# Side-chain replacements in a minibinder against cytochrome C

The starting design was an 88-residue helical minibinder that laid its second and third helices against cytochrome C from Cytophagaceae.

Target sequence: MKTISKFIMTVALGVAAFGFEAKAEDFPADIKPLMQKYTCFACHKVDARLVGPAYKDVAKKKYSVDKIVALIAKPQPSNWPGYPPMAPMTNVPKEDAVKLAKYIISLK

Starting binder sequence: SARRELRRAYLRARREMERLIREYRRLTGDEEQVAIKKNGLVQLELLYRWLLARVTPASVARMIREIEAFVEAFREVVEELLAEALSQ

Modelled complex:
């Protein structure tokens, strides 16, 4: 039966509608490609929970750039009780991780 | 049981993500991006194990929707990257 297909389409519409119009267009030109390249949008939104915390909530932690760079490569799930663990992102070069970290800490 | 239903949803999700990665590799040959996208499978397993530890008959339908939403977000990223790669 095709019940699963209908269910998947419904969930996709909800996600697309909420995050689709405003958030994708607000990223700086050098950040959006990095977020796509490293699949960040599969788990994170700027201002709402998805799998992981909103990037604005990460910014509220007041981490340094170096701390976020380290957490991208080696996440600490105990920092976020109530969220699933983030997979280590060992494929992100330091230069790119620094750009992402600077963007994240700039959010209000 | 709720655990078996969740496991079936995880296995469906894993198969779909593996299919998306294989298709991306086939169409682009970009092994660096393939390695990065394979980390999505690690993330799916971490999500699954976290949900499995918490699943009940009351929560399983919502938890299946969470797995499916992750897969759909992953699909959107892969499809956008594929479209960019093919526009070259």

On binder helix 2, Q43, L46, L47 and W50 covered a proline-rich target loop running from G82 to P88, while binder Q33 and K37 hydrogen-bonded to the backbone of the target's own K37. On helix 3, F70 rested against target A42, C43 and V51, and binder V77, E80 and L81 gathered around target Q36.

All structures and binding effects here are computed estimates that experiments would have to confirm. Each step began from the current lead, the best design up to that point.

## Step 1: E32N and A73M

Together, E32N and A73M were expected to leave affinity about the same. Methionine kept alanine's contact with target A42 and extended to L50, while binder position 32 lost a marginal contact with target K37. Neither replacement was kept.

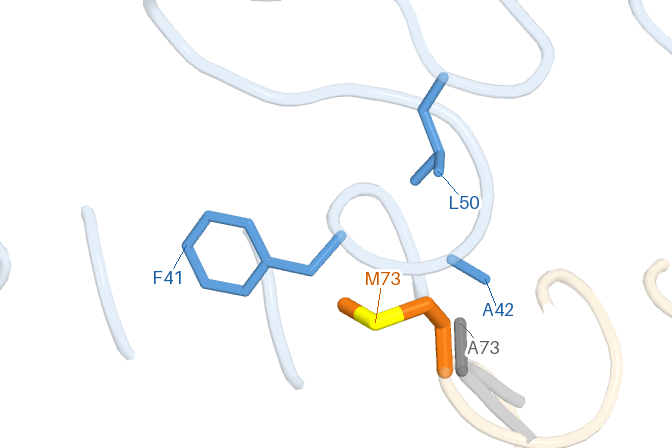
A73M beside target F41, A42 and L50, with the old side chain in gray, the new one in orange and target residues in blue. The close-ups each come from a single predicted structure, whose polar contacts are dashed; the text goes by what most predictions agree on, which may be fewer bonds.

## Step 2: Q43Y and A69V

The pair Q43Y and A69V was expected to reduce affinity greatly and was discarded. Binder Q43 had nestled against target C43, M86 and A87, hydrogen-bonding to the backbone of P85 and A87, whereas binder A69 had no lasting contact. The variant could not be placed reliably. A bulky ring probably could not stand in for the glutamine amide, although Q43Y was not tested alone.

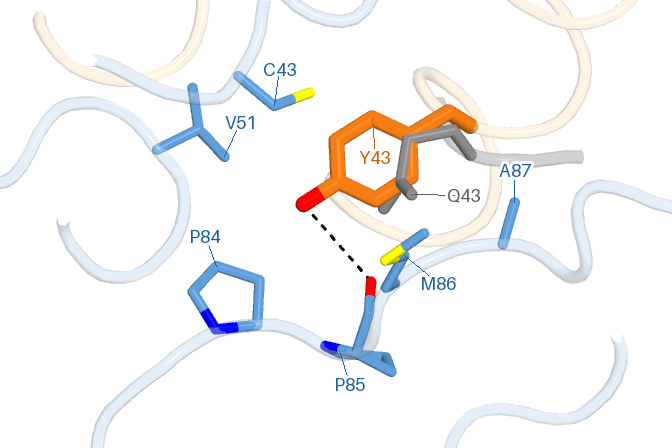
Q43Y among target C43, V51, P84, P85, M86 and A87.

## Step 3: L46R and A73L

Little change in affinity was expected from L46R with A73L, so the lead stayed. Arginine still touched target A87 but traded leucine's contact with P85 for a hydrogen bond to the M86 backbone. Binder L73 reached target L50, as methionine had, again with no evident benefit.

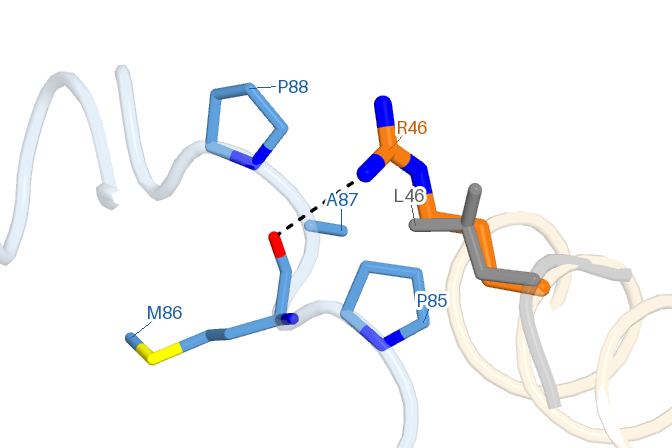
L46R alongside target P85, M86, A87 and P88.

## Step 4: L47M

L47M was expected to have little effect on affinity and was not retained. The longer, flexible methionine touched target V51 as well as P84, which suggested that either nonpolar side chain suited this site.

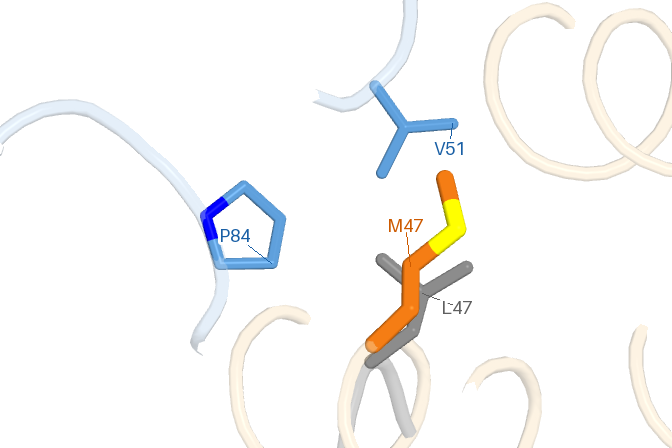
L47M with target V51 and P84.

## Step 5: V77S

With V77S, expected affinity held about level, and the lead was unchanged. Valine had lain against target Q36, T39 and F41; serine instead hydrogen-bonded to the Q36 backbone. The polar bond may have offset the lost packing, though contacts also shifted elsewhere.

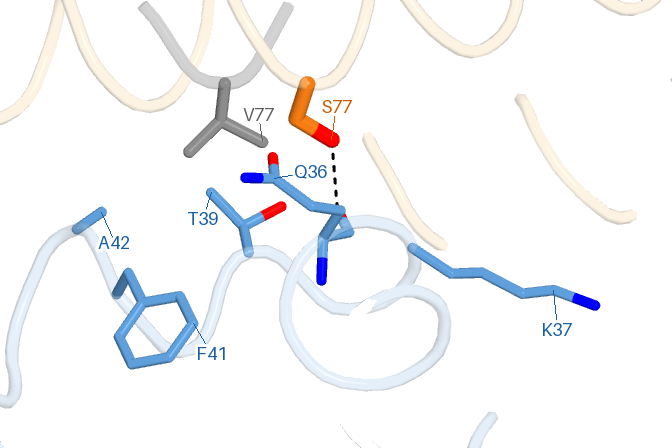
V77S near target Q36, K37, T39, F41 and A42.

## Step 6: F70L

F70L was expected neither to enhance nor to reduce affinity appreciably, and was set aside. Leucine retained target V51 but let go of A42 and C43, implying that the phenyl ring's broader packing had contributed little.

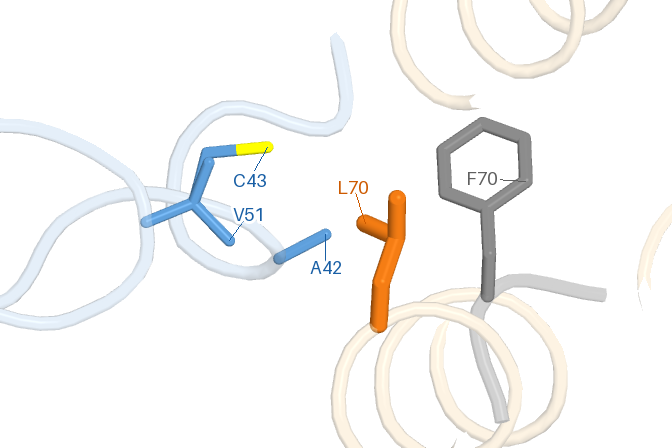
F70L facing target A42, C43 and V51.

## Step 7: E32M

A large reduction in affinity was expected from E32M, which was rejected. Glutamate had only grazed target K37, and the variant had no dependable modelled placement. Losing a negative charge near lysine was an insufficient explanation, since neutral asparagine had been tolerated in step 1. The contacts did not account for this result.

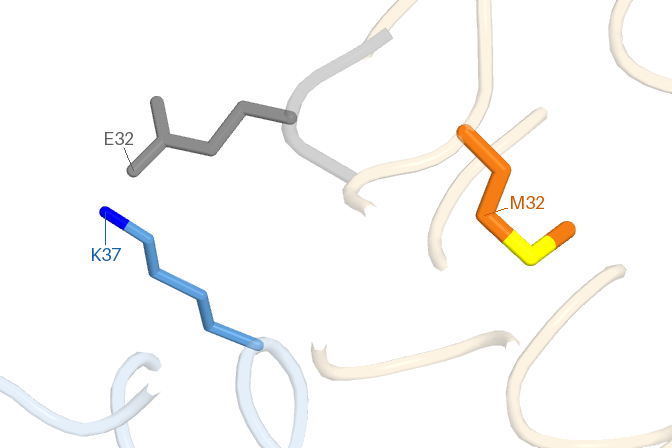
E32M near target K37, with the variant superimposed on the earlier design's pose.

## Step 8: E72M

The replacement E72M left expected affinity essentially unchanged and was not adopted. Glutamate had brushed target A12 and methionine found no stable partner, consistent with a position outside the main interface.

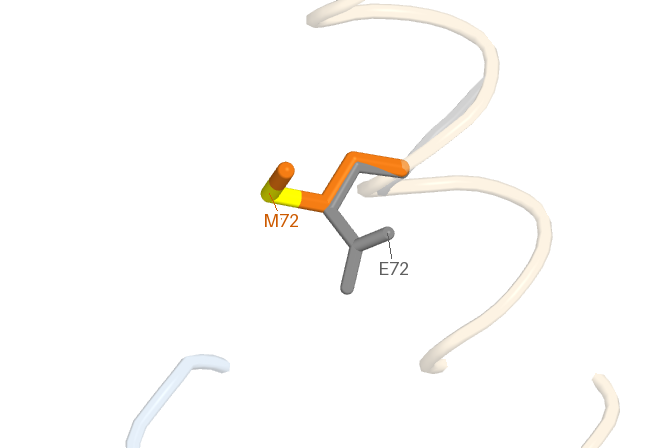
E72M, with the old binder superimposed on the new pose and no target residue near enough to draw.

## Step 9: E68W

No real shift in affinity was expected for E68W. Neither side chain engaged the target steadily, so the large ring apparently added no useful packing. The starting design remained the current lead.

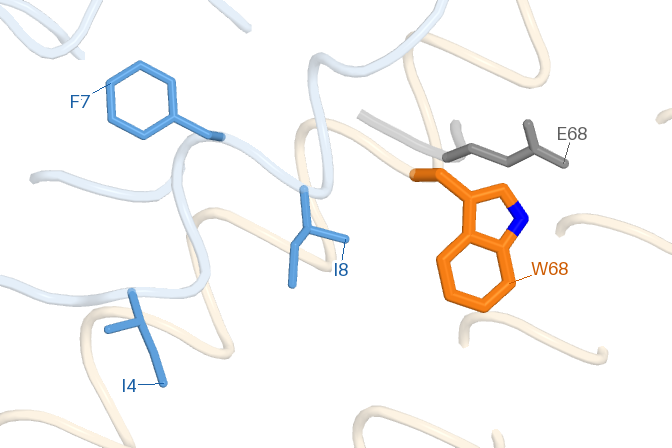
E68W shown with target I4, F7 and I8.

## Step 10: F70H

F70H was expected to enhance affinity greatly, and this variant became the current lead. Histidine stayed against target A42 and V51, gave up C43, and added a hydrogen bond to the A42 backbone. Elsewhere, binder F74 gained contact with target A42, and binder V42 lost target A87.

Histidine offers a flat ring for packing together with nitrogens for hydrogen bonding. Since neither phenylalanine nor leucine has a polar side chain, satisfying the target backbone was the likely advantage.

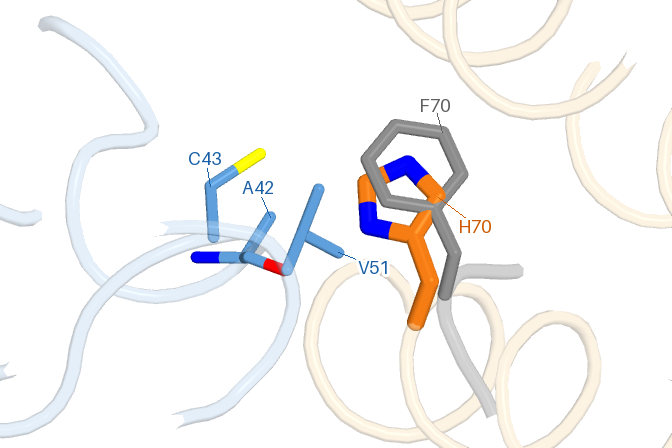
F70H facing target A42, C43 and V51.

## Step 11: K37R and L47Y

Combining K37R with L47Y was expected to reduce affinity sharply, and both were dropped. In the lead, binder K37 hydrogen-bonded to target T39 and the backbone of target K37, while binder L47 lay against target V51 and P84. No trustworthy arrangement emerged for the variant. Either larger side chain might have crowded the interface, but their effects could not be separated.

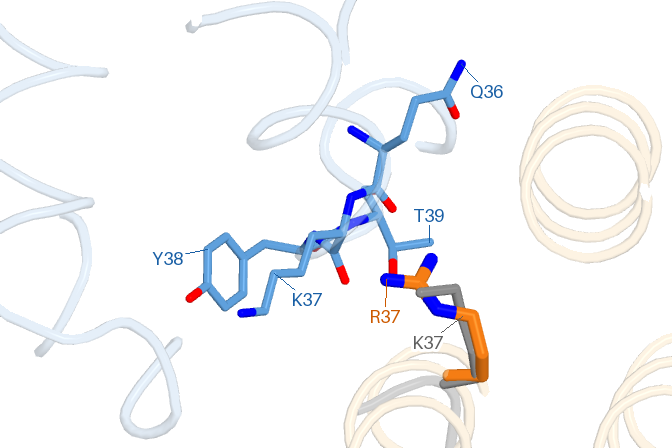
K37R near target Q36, K37, Y38 and T39, with the variant superimposed on the earlier design's pose.

## Step 12: W50F and H70Y

Affinity was expected to fall steeply with W50F and H70Y, so the lead stood. Phenylalanine retained target G82, Y83 and P84 but lost P85 and tryptophan's hydrogen bond to the Y83 backbone. Tyrosine touched target A42, C43 and V51 without reproducing histidine's bond to A42. Both sites remained aromatic, which pointed to the missing backbone bonds as a plausible cause without singling out either.

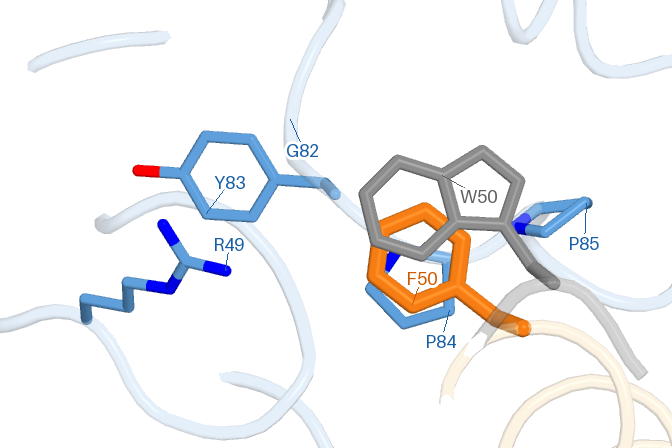
W50F beside target R49, G82, Y83, P84 and P85.

## Step 13: N39R and V55L

N39R with V55L was expected to enhance affinity, and both were carried forward. Binder N39 had by then only skimmed target A87, P88 and M89, whereas the longer arginine settled against N91. Binder position 55, in a loop, had no persistent target contact before or after. Arginine's reach offered the more visible explanation, but the gain belonged to the pair.

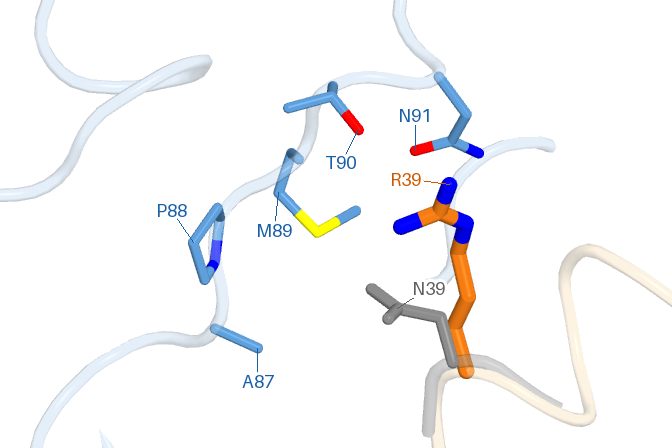
N39R alongside target A87, P88, M89, T90 and N91.

## Step 14: L27R and K37Q

Enhanced affinity was expected from L27R and K37Q, which both joined the current lead. Position 27, on binder helix 1, made no steady contact in either form. Glutamine only grazed target T39, giving up lysine's hydrogen bonds to that residue and to the backbone of target Q36 and K37. Binder Q43 regained packing against target A87 that it had lost in step 13, but overall the contacts did not explain the improvement.

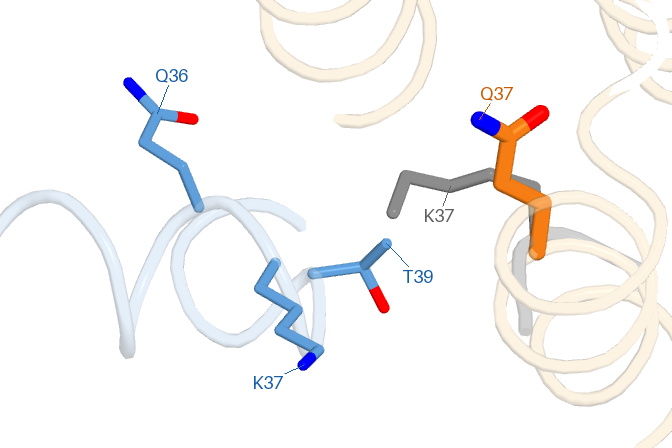
Binder K37Q opposite target Q36, K37 and T39.

## Step 15: F74Y and E80A

F74Y and E80A made little difference to expected affinity and were not kept. Tyrosine met target A42 just as phenylalanine had, while alanine lost glutamate's hydrogen bond to target Q36. That bond may have been worth little, as is common where water competes for polar groups.

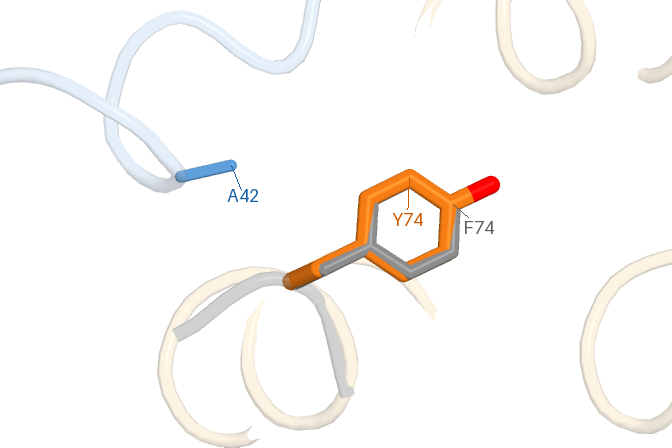
F74Y next to target A42.

## Step 16: A73R and L81E

Affinity was expected to stay much the same with A73R and L81E, and the lead was retained. Arginine added contact with target L50, and glutamate replaced leucine's packing against target Q36 with a hydrogen bond. Meanwhile, binder R39 shifted to target M89, losing the hydrogen bonds to T90 and N91 that it made in the lead. Gains and losses may have cancelled.

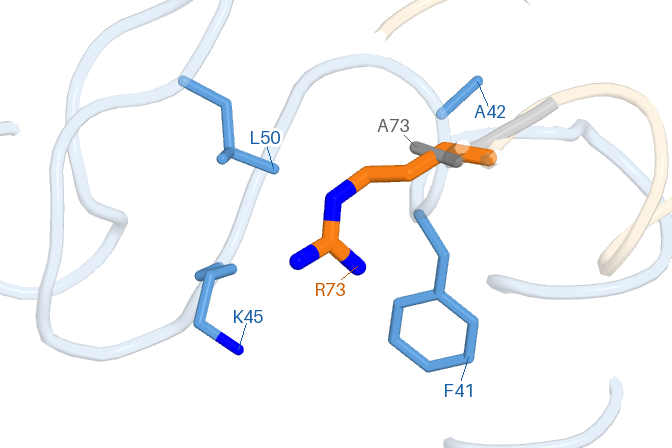
A73R among target F41, A42, K45 and L50.

## Step 17: W50M and L81Y

W50M together with L81Y was expected to reduce affinity substantially, and the pair was rejected. Methionine touched only target Y83 and P84, losing G82, P85 and the bond to the Y83 backbone. Tyrosine kept target Q36 and added target K37, while binder R39 lost its bonds to target T90 and N91. As in step 12, removing tryptophan was a likely cause, though it was never isolated.

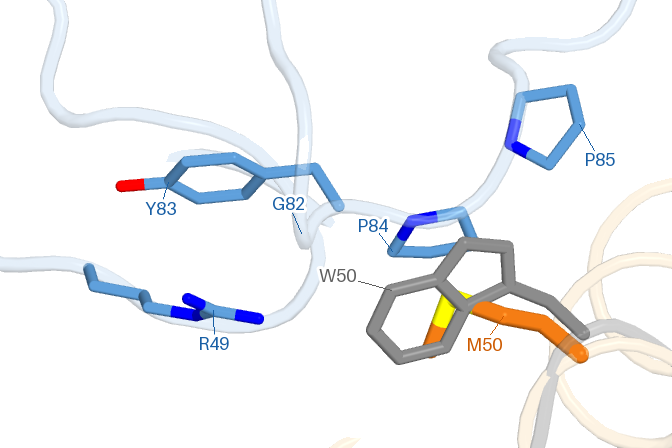
W50M beside target R49, G82, Y83, P84 and P85.

## The final design

The best design was the lead from step 14, carrying L27R, K37Q, N39R, V55L and F70H. Its interface was predicted with confidence, and the replacements together were expected to enhance affinity greatly over the start.

Final binder sequence: SARRELRRAYLRARREMERLIREYRRRTGDEEQVAIQKRGLVQLELLYRWLLARLTPASVARMIREIEAHVEAFREVVEELLAEALSQ

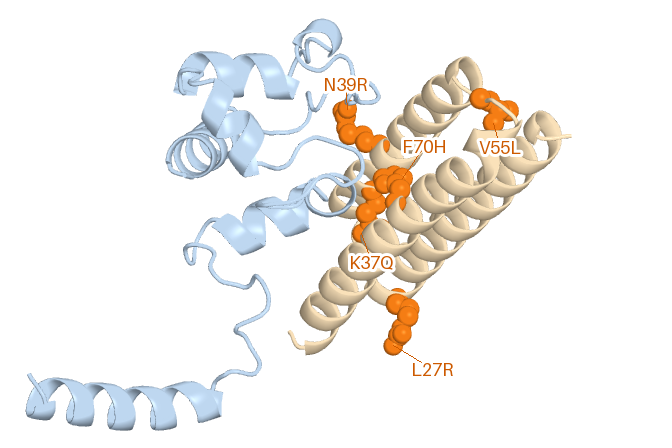
The whole final complex, with the target in pale blue, the binder in pale orange and side chains that differ from the start as orange spheres.

## What this target wants from a binder

The predictions favored side chains that packed against the target while hydrogen-bonding to its backbone. Histidine at binder position 70, bonded to target A42, was the clearest case. Binder Q43 and W50 played similar roles along the proline-rich loop, although the evidence for them came from paired replacements. Around these anchors, binder L46 and L47 supplied nonpolar packing, with arginine tolerated at 46 and methionine at 47. The predictions also favored binder R39, reaching target T90 and N91, together with binder L55, and the binder pair R27 and Q37.

Changes to avoid, on the same computed evidence, were E32M, the K37R and L47Y combination, and pairs that removed Q43, W50 or H70. Larger side chains at binder position 73 reached target L50 without evident reward, and the replacements tried at 68, 72, 74, 77 and 80 changed little. Extra contact alone was a poor guide to predicted affinity; a well-fitting side chain that also satisfied the target backbone was a better one.